# Fitting an antibody to HypA

A histidine, just one step from the start of the chain, sat in the middle of our site on the hydrogenase maturation factor HypA. The binder was an antibody Fv. Every structure and binding effect here came from computation rather than measurement.

The target: MHELAVTKSLLDIVLQKKEEMNLEKILSIQLVVGKMQNYEEEWIQRYFEYVSEGTPAEGAKIQIRYLPVSFACKECGTEFEYNVKTDDKILCPSCGNMDCKLLTGREFYIESMEAV

The starting Fv: VH: EVQLVESGPALVKPTQTLTLTCSFSGFSLDTNLVLVSWIRQPPGKALEWLALILEIYESDYITYSSSLKTRLTISKDTSKSQVVLTMTNMDPVDTATYYCARDDSPGYPGSDDDFLWGRGTLVTVSS VL: QPVLTQPPSASGTPGQRVTISCSGSSSDIDGNFVSWYQQVPGTAPKLLIYGSKKRPSGVPDRFSGSKSATSASLAISGLQSEDEADYYCAAETVSLDDEYVFGGGTKLTVL

This is the structural model for those sequences.
């Protein structure tokens, strides 16, 4: 597991966008994170404070919007949510087919930033 | 299902450059964090982390073991579903089993692809 | 000095509880996440514990992880003969500029 490497990669992207948009300081970062990803706001914020120290992103607040895990059945097309904490199998609730396509739940991207 | 397979030479002479390829299959998801590490293990000895490459939406982040960074290069070839490790100036002490591993955050139950290690490939460095 | 220190060996009898320690600095352990790997001889390592105490799917709940200020622990309850393996802790270590480091490994023998 490489939680710090992921957070450092996020910082690199933030600083690249800061330079491309001629911004001075990053105040907040809105992330979209799929629930398959084991990234929680509390530890991302803590790691971001650590890695961003001394940069224009120092002190920026991390805010996460979580997306559910969802699938579409390849047989009948039914779309359904999957609860990563309680569900054991990927199984279509309409027809019972196990051959399903992942629709959401693996996202990790910057939706927006607040900056000056 | 996700599989990782290491490939490369079984024997390398001292001073030569080692090139190892990690081939992976079974991923079709486009919005994923993809993190691949290389690790080695000399016979009878501990695991040693070498390098990682991490992709977030076509933005690569690379880091290396500090003691070996001048000898290592990691890259990816997305079109071939491969990650490549190059290690220069090989020495007999570099004899080890080399593993590639996908070490993402555990995404969902019933998928083992987030924690998968290849079977490893033994590289012997000898004249 | 190793960044993460494990005892070179541990042992127990079937049914007992065994713990394996992983010692490091407070910055490498307390404020950070520790992973544990099992390696059965002749095979590739397998993740047992991530995030210091979480189990991936398929890992029995008799494996558990915990940590304190300078030490992480892997506990194996209800010890079974198939648990005989090498065990490694690993973490991204602040003391080595966030470099990912394995401990030296612990050889567990089931008596």
């Amino acid at each position: 597991m490489h939680e710090l490497a992921v957070t450092k990669s996020l910082l690199d992207i933030v600083l690249q966008k800061k330079e491309e948009m001629n911004l001075e300081k990053i105040l907040s970062i809105q992330l979209v994170v799929g629930k398959m990803q084991n990234y929680e706001e509390e530890w991302i914020q803590r790691y971001f404070e650590y890695v961003s120290e001394g940069t224009p992103a120092e002190g920026a607040k991390i805010q996460i919007r979580y997306l559910p895990v969802s699938f579409a059945c390849k047989e009948c097309g039914t779309e359904f949510e999957y609860n990563v904490k309680t569900d054991d199998k990927i199984l279509c609730p309409s027809c019972g087919n196990m051959d399903c396509k992942l629709l959401t739940g693996r996202e990790f991207y910057i939706e927006s930033m607040e900056a000056v | 299902e996700v599989q990782l397979v290491e490939s490369g030479p079984a024997l390398v002479k001292p001073t030569q450059t080692l090139t190892l390829t990690c081939s992976f299959s079974g991923f079709s998801l486009d919005t994923n964090l993809v993190l691949v590490s290389w690790i080695r293990q000399p016979p009878g000895k501990a695991l040693e982390w070498l390098a990682l490459i991490l992709e977030i939406y076509e933005s690569d982040y690379i880091t290396y073991s500090s003691s070996l960074k001048t000898r290592l290069t990691i890259s990816k070839d997305t079109s071939k579903s491969q990650v490549v490790l190059t290690m220069t100036n090989m020495d007999p002490v570099d004899t080890a089993t080399y593993y590639c591993a996908r070490d993402d955050s555990p995404g969902y139950p019933g998928s083992d692809d987030d924690f998968l290690w290849g079977r490893g490939t033994l590289v012997t460095v000898s004249s | 000095q190793p960044v993460l220190t494990q005892p070179p060996s541990a042992s127990g009898t079937p049914g007992q509880r065994v713990t394996i320690s992983c010692s490091g600095s407070s910055s490498d352990i307390d404020g950070n996440f520790v992973s544990w790997y099992q390696q059965v001889p002749g095979t590739a390592p397998k993740l047992l514990i991530y995030g210091s105490k979480k189990r991936p799917s398929g890992v029995p709940d008799r494996f558990s992880g915990s940590k304190s200020a300078t030490s992480a622990s892997l506990a194996i309850s209800g010890l079974q003969s198939e648990d005989e393996a090498d065990y490694y802790c690993a973490a991204e270590t602040v003391s080595l500029d966030d470099e990912y480091v394995f401990g030296g490994g612990t050889k567990l023998t089931v008596l």

H: and L: mark the binder's heavy and light chains, each numbered sequentially; unprefixed residues are the target's. Each trial was built on and compared with the best design so far, the template.

## Trial 1

We began with H:L35G, H:Y57D and L:G31A. H:Leu35 lay against His2, H:Tyr57 against Tyr109, and the L:Gly31 backbone hydrogen-bonded to Arg46.

Probably, these substitutions left the binder holding the target less tightly. The glycine had no lasting contact, and the aspartate and alanine only grazed the target. With all three interactions gone, we could blame none alone.

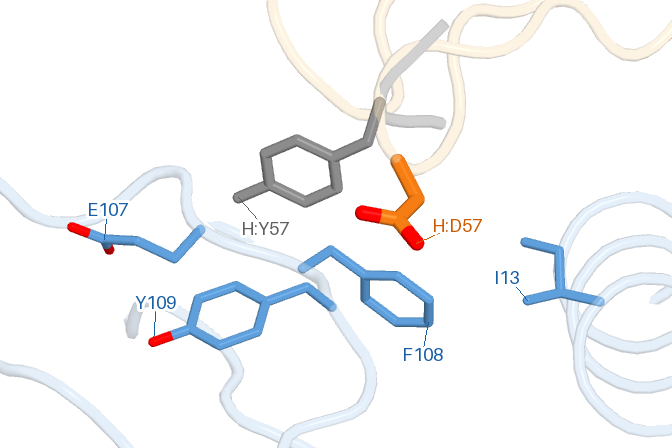
H:Y57D near Ile13, Phe108 and Tyr109, with the old side chain gray, the new one orange and target residues blue. Throughout, dashed lines are the polar contacts of just the one model drawn; the description keeps to bonds found in a majority of the models.

## Trial 2

Next came H:S37K, H:P106S and H:Y108L. H:Ser37 brushed His2, H:Pro106 touched Met1, and H:Tyr108 rested on Met36 and Ile90.

This binder was predicted to underperform the template badly. It could not be placed reliably on the target, so no contacts were available to explain why.

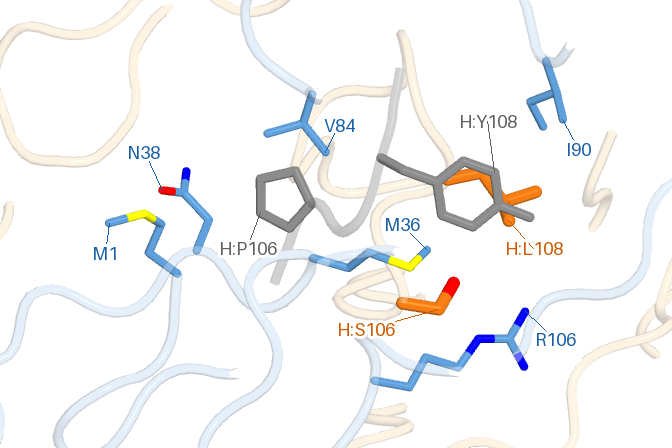
H:Y108L and H:P106S with Met1, Met36 and Ile90.

## Trial 3

L:F33W enlarged a ring that met Glu3, Trp43 and Tyr47.

Against the template, it lowered predicted affinity. Tryptophan kept both aromatic neighbours but lost Glu3, and hydrogen bonds nearby rearranged. Perhaps the larger ring fitted this surface poorly.

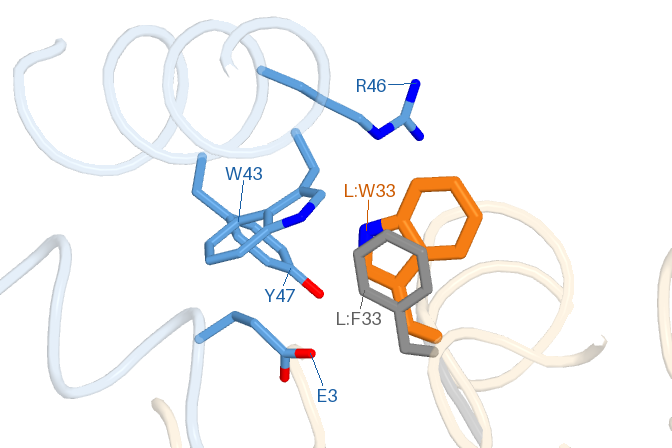
L:F33W among Glu3, Trp43 and Tyr47.

## Trial 4

H:L35F and L:Y100H changed two neighbours of His2, while L:F33V shrank the residue facing Glu3, Trp43 and Tyr47.

The trio was expected to weaken binding greatly. The new phenylalanine added Val6, but valine reached only Trp43, and histidine scarcely met His2. The salt bridge from H:Asp113 to Arg106 also broke. These losses plausibly added up.

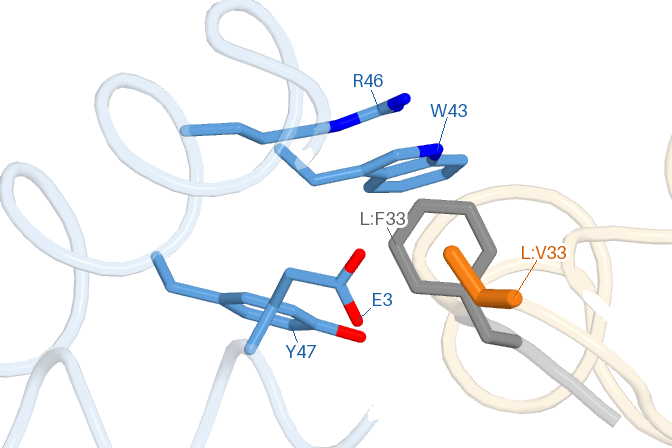
L:F33V beside Glu3, Trp43 and Tyr47.

## Trial 5

L:Y100W stood alone, replacing a tyrosine that leaned on His2.

Under it, modelled binding was much worse. Tryptophan still touched His2, yet hydrogen bonds to Tyr50 and Tyr82 vanished, as did the Arg106 salt bridge. Its bulk may have disturbed the surrounding loops.

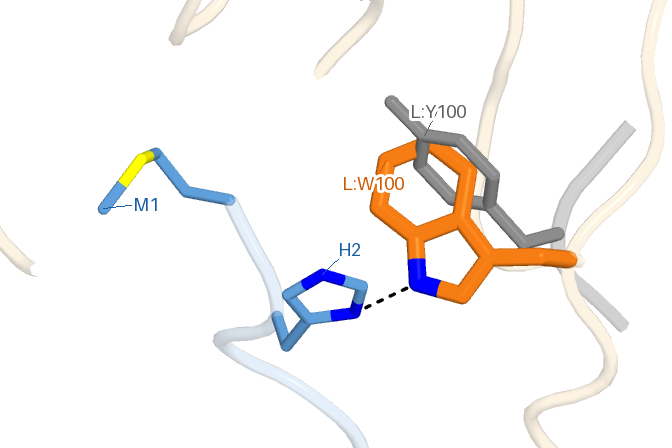
L:Y100W next to Met1 and His2.

## Trial 6

H:L35D and H:L52F replaced leucines flanking His2, and H:G107E replaced a glycine that skimmed Met36.

The prediction: a worse binder. Phenylalanine met His2 and Ala5, and glutamate met Asn38, but aspartate found no stable partner. The antibody shifted, pulling H:Leu33 off Val6, Tyr39 and Phe108, a likely costly loss of hydrophobic packing.

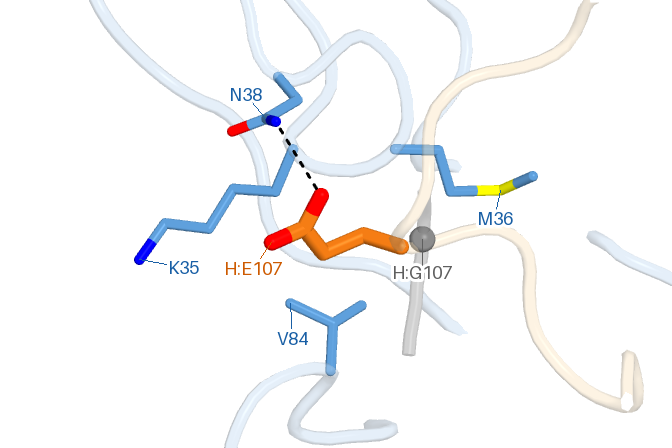
H:G107E near Met36 and Asn38, with the old binder laid onto the new pose.

## Trial 7

H:Y61F removed the hydroxyl from a ring lying along Ala5, Lys8 and Ser9.

Probably, the binder held on about as tightly, so the template stayed. Phenylalanine kept those neighbours and added Asp12, suggesting that the hydroxyl contributed little.

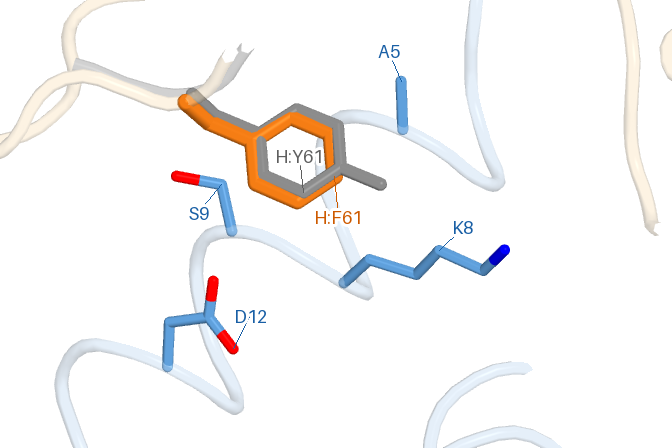
H:Y61F along Ala5, Lys8, Ser9 and Asp12.

## Trial 8

H:D103E lengthened an acid that touched and hydrogen-bonded to His2.

This binder was predicted to outbind the template, and it took over that role. Glutamate kept both interactions, while L:Lys54 settled against Asn38 and some contacts with Met1 and Tyr82 lapsed. Extra reach may have eased the hydrogen bond's geometry, though the contacts did not clearly explain the gain.

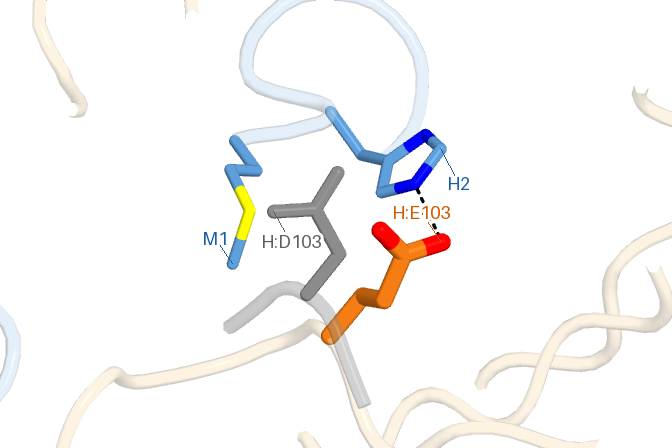
H:D103E beside Met1 and His2.

## Trial 9

We then tried H:Y108L, L:G31P and L:E92D. H:Tyr108 now nestled among Met36, Phe71, Ile90 and Leu102, and L:Gly31 grazed Arg46 and Tyr47. L:Glu92 touched His2 and Leu4 and hydrogen-bonded to the backbone of Glu3, Leu4 and Ala5.

Relative to the template, computed affinity fell. Proline made a backbone hydrogen bond to Arg46, but leucine retained only Met36, and aspartate lost the backbone bonds. Either shortened side chain could have been responsible.

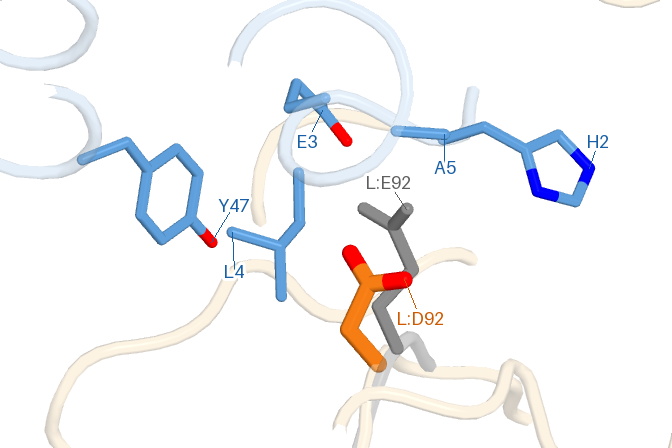
L:E92D near His2, Glu3, Leu4 and Ala5.

## Trial 10

H:L33H, H:S59D and L:F33Q all increased polarity. H:Leu33 covered Val6, Tyr39 and Phe108; H:Ser59 brushed Ile13 and Gln16; L:Phe33 met Glu3, Trp43 and Tyr47.

The set was expected to weaken binding. Histidine hydrogen-bonded to Gln37 and Tyr39 but left Val6 and Phe108. Aspartate only grazed Gln16, and glutamine kept just Trp43. The new polar bonds apparently did not repay the lost packing.

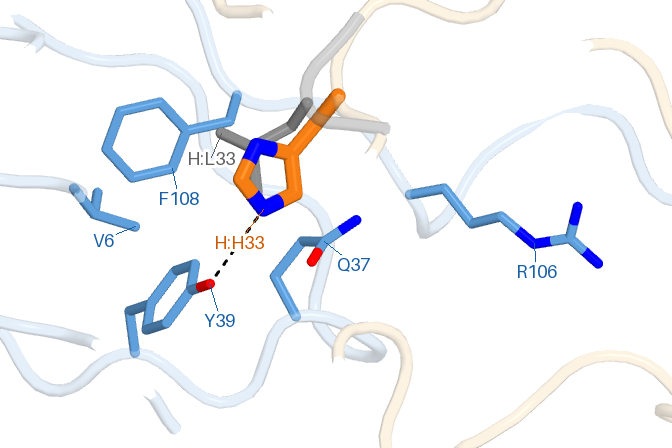
H:L33H among Val6, Gln37, Tyr39 and Phe108.

## Trial 11

L:E92D returned by itself, shortening the acid that held the backbone of Glu3, Leu4 and Ala5.

Under this substitution, predicted binding was worse. Aspartate bonded only to Leu4 and left His2, while remaining near the negative charge of Glu3. Exposed backbone NH groups at the start of a helix welcome a carboxylate, and glutamate seemed to have the length to reach them.

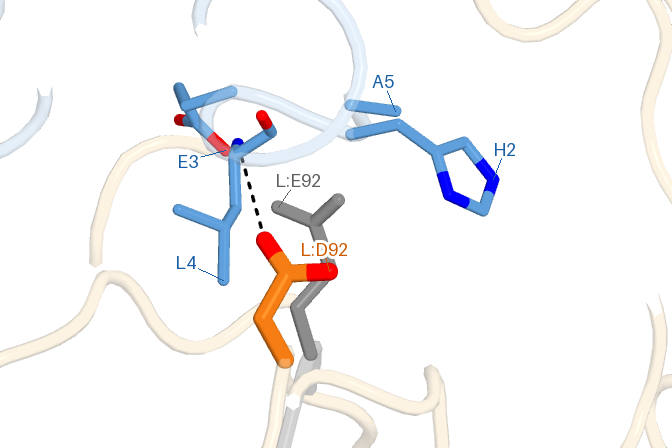
L:E92D facing Glu3, Leu4 and Ala5.

## Trial 12

H:G107L added a side chain where glycine skimmed Met36 and Arg106.

The prediction: essentially no change in binding, and we kept the template. Leucine itself made only glancing contacts. H:Ser105 and the H:Pro106 backbone gained hydrogen bonds to Arg106, perhaps offset by contacts lost at Met36 and Asn38.

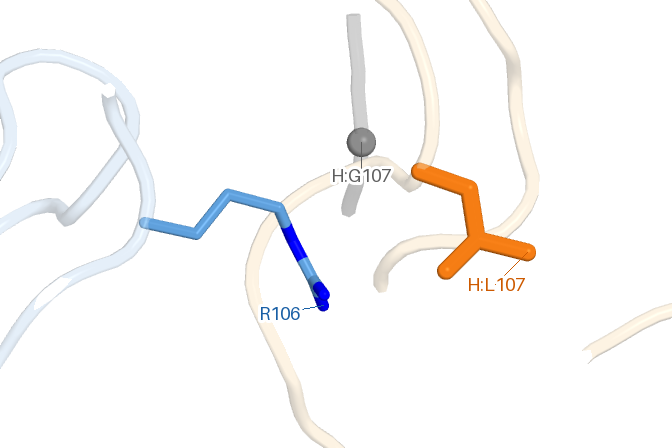
H:G107L near Arg106.

## Trial 13

Here L:E92D joined H:L52Y and H:Y108W. L:Glu92 capped the helix, H:Leu52 touched His2 and Ala5, and H:Tyr108 lay among Met36, Phe71, Ile90 and Leu102.

Probably, this left the binder holding less tightly. Tyrosine kept only Ala5, and tryptophan moved to Met36, Val69 and Tyr82. Aspartate hydrogen-bonded to His2 instead of the helix backbone, and the Glu40 salt bridge broke. Since L:E92D was unfavorable alone, the larger rings were not necessarily at fault.

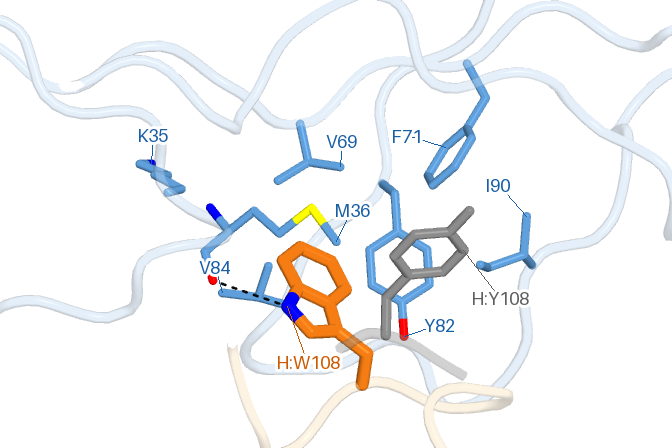
H:Y108W among Met36, Val69, Phe71, Tyr82 and Ile90.

## Trial 14

H:L35D and H:E103D altered two partners of His2, and H:D113N neutralized the acid paired with Arg106.

This binder was predicted to fall far short of the template. H:Asp35 hydrogen-bonded to His2 and H:Asp103 to the Met1 backbone, while asparagine had no lasting partner. As in the earlier trial with H:L35D, the antibody shifted and H:Leu33 left its hydrophobic patch, hinting that this position tolerated charge poorly.

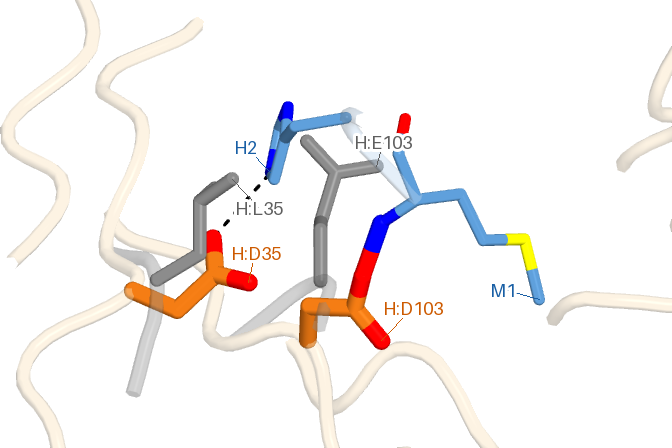
H:E103D and H:L35D around Met1 and His2, with the old binder laid onto the new pose.

## Trial 15

We combined H:Y57N, H:G107L and L:F33L. H:Tyr57 touched Ile13, Tyr109 and Ile110, hydrogen-bonding to the Ile110 backbone. H:Gly107 skimmed Met36 and Arg106, and L:Phe33 met Glu3, Trp43 and Tyr47.

With the template as baseline, predicted affinity rose, and all three were carried forward. Asparagine kept Tyr109, Ile110 and the backbone bond, while H:Ile56 gained Leu10 and H:Ser59 gained Ile13, suggesting a snugger loop. H:Leu107 again only grazed the target. L:Leu33 held Glu3 as well as Trp43, unlike the other replacements there. H:G107L had been neutral alone, but no single substitution could claim the gain.

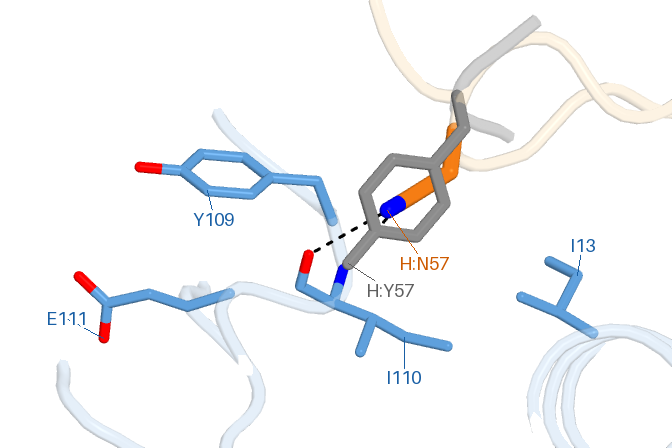
H:Y57N beside Ile13, Tyr109 and Ile110.

## What the target asked for

The best design carried H:Y57N, H:D103E, H:G107L and L:F33L. It was predicted to bind far better than the start, with a confidently modelled interface.

Its sequence: VH: EVQLVESGPALVKPTQTLTLTCSFSGFSLDTNLVLVSWIRQPPGKALEWLALILEINESDYITYSSSLKTRLTISKDTSKSQVVLTMTNMDPVDTATYYCAREDSPLYPGSDDDFLWGRGTLVTVSS VL: QPVLTQPPSASGTPGQRVTISCSGSSSDIDGNLVSWYQQVPGTAPKLLIYGSKKRPSGVPDRFSGSKSATSASLAISGLQSEDEADYYCAAETVSLDDEYVFGGGTKLTVL

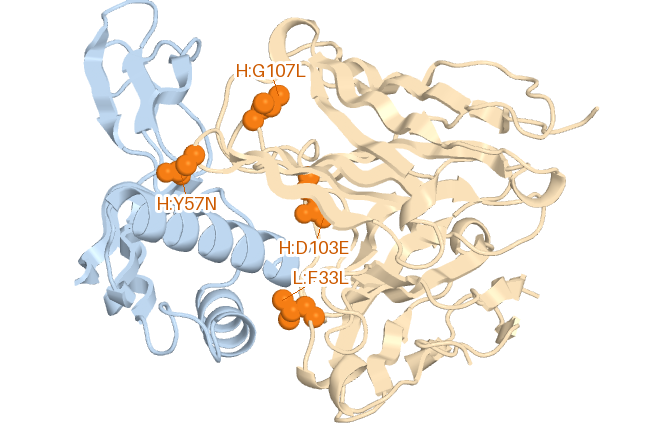
The final complex, with the target pale blue, the binder pale orange and side chains changed from the start as orange spheres.

Above all, the predictions favored long acids at the target's N-terminus. L:Glu92 capped the helix, and H:Glu103 ended up bonded to the Met1 backbone. Around His2, they favored keeping H:Leu35, H:Leu52 and L:Tyr100.

Elsewhere, with less direct evidence, they favored hydrophobic packing: H:Leu33 on Val6, Tyr39 and Phe108, H:Tyr108 on Phe71 and Ile90, and leucine or phenylalanine at L:33 against Glu3 and Trp43. Either tyrosine or phenylalanine served at H:61, and asparagine at H:57 sufficed to bond the Ile110 backbone. Salt bridges to Lys8, Glu40 and Arg106 completed the interface.

The clearest things to avoid, by these predictions, were aspartate at L:92 and tryptophan at L:33 or L:100. Polar replacements for H:Leu33 or H:Leu35 also looked unfavorable, though they were only tried in combinations.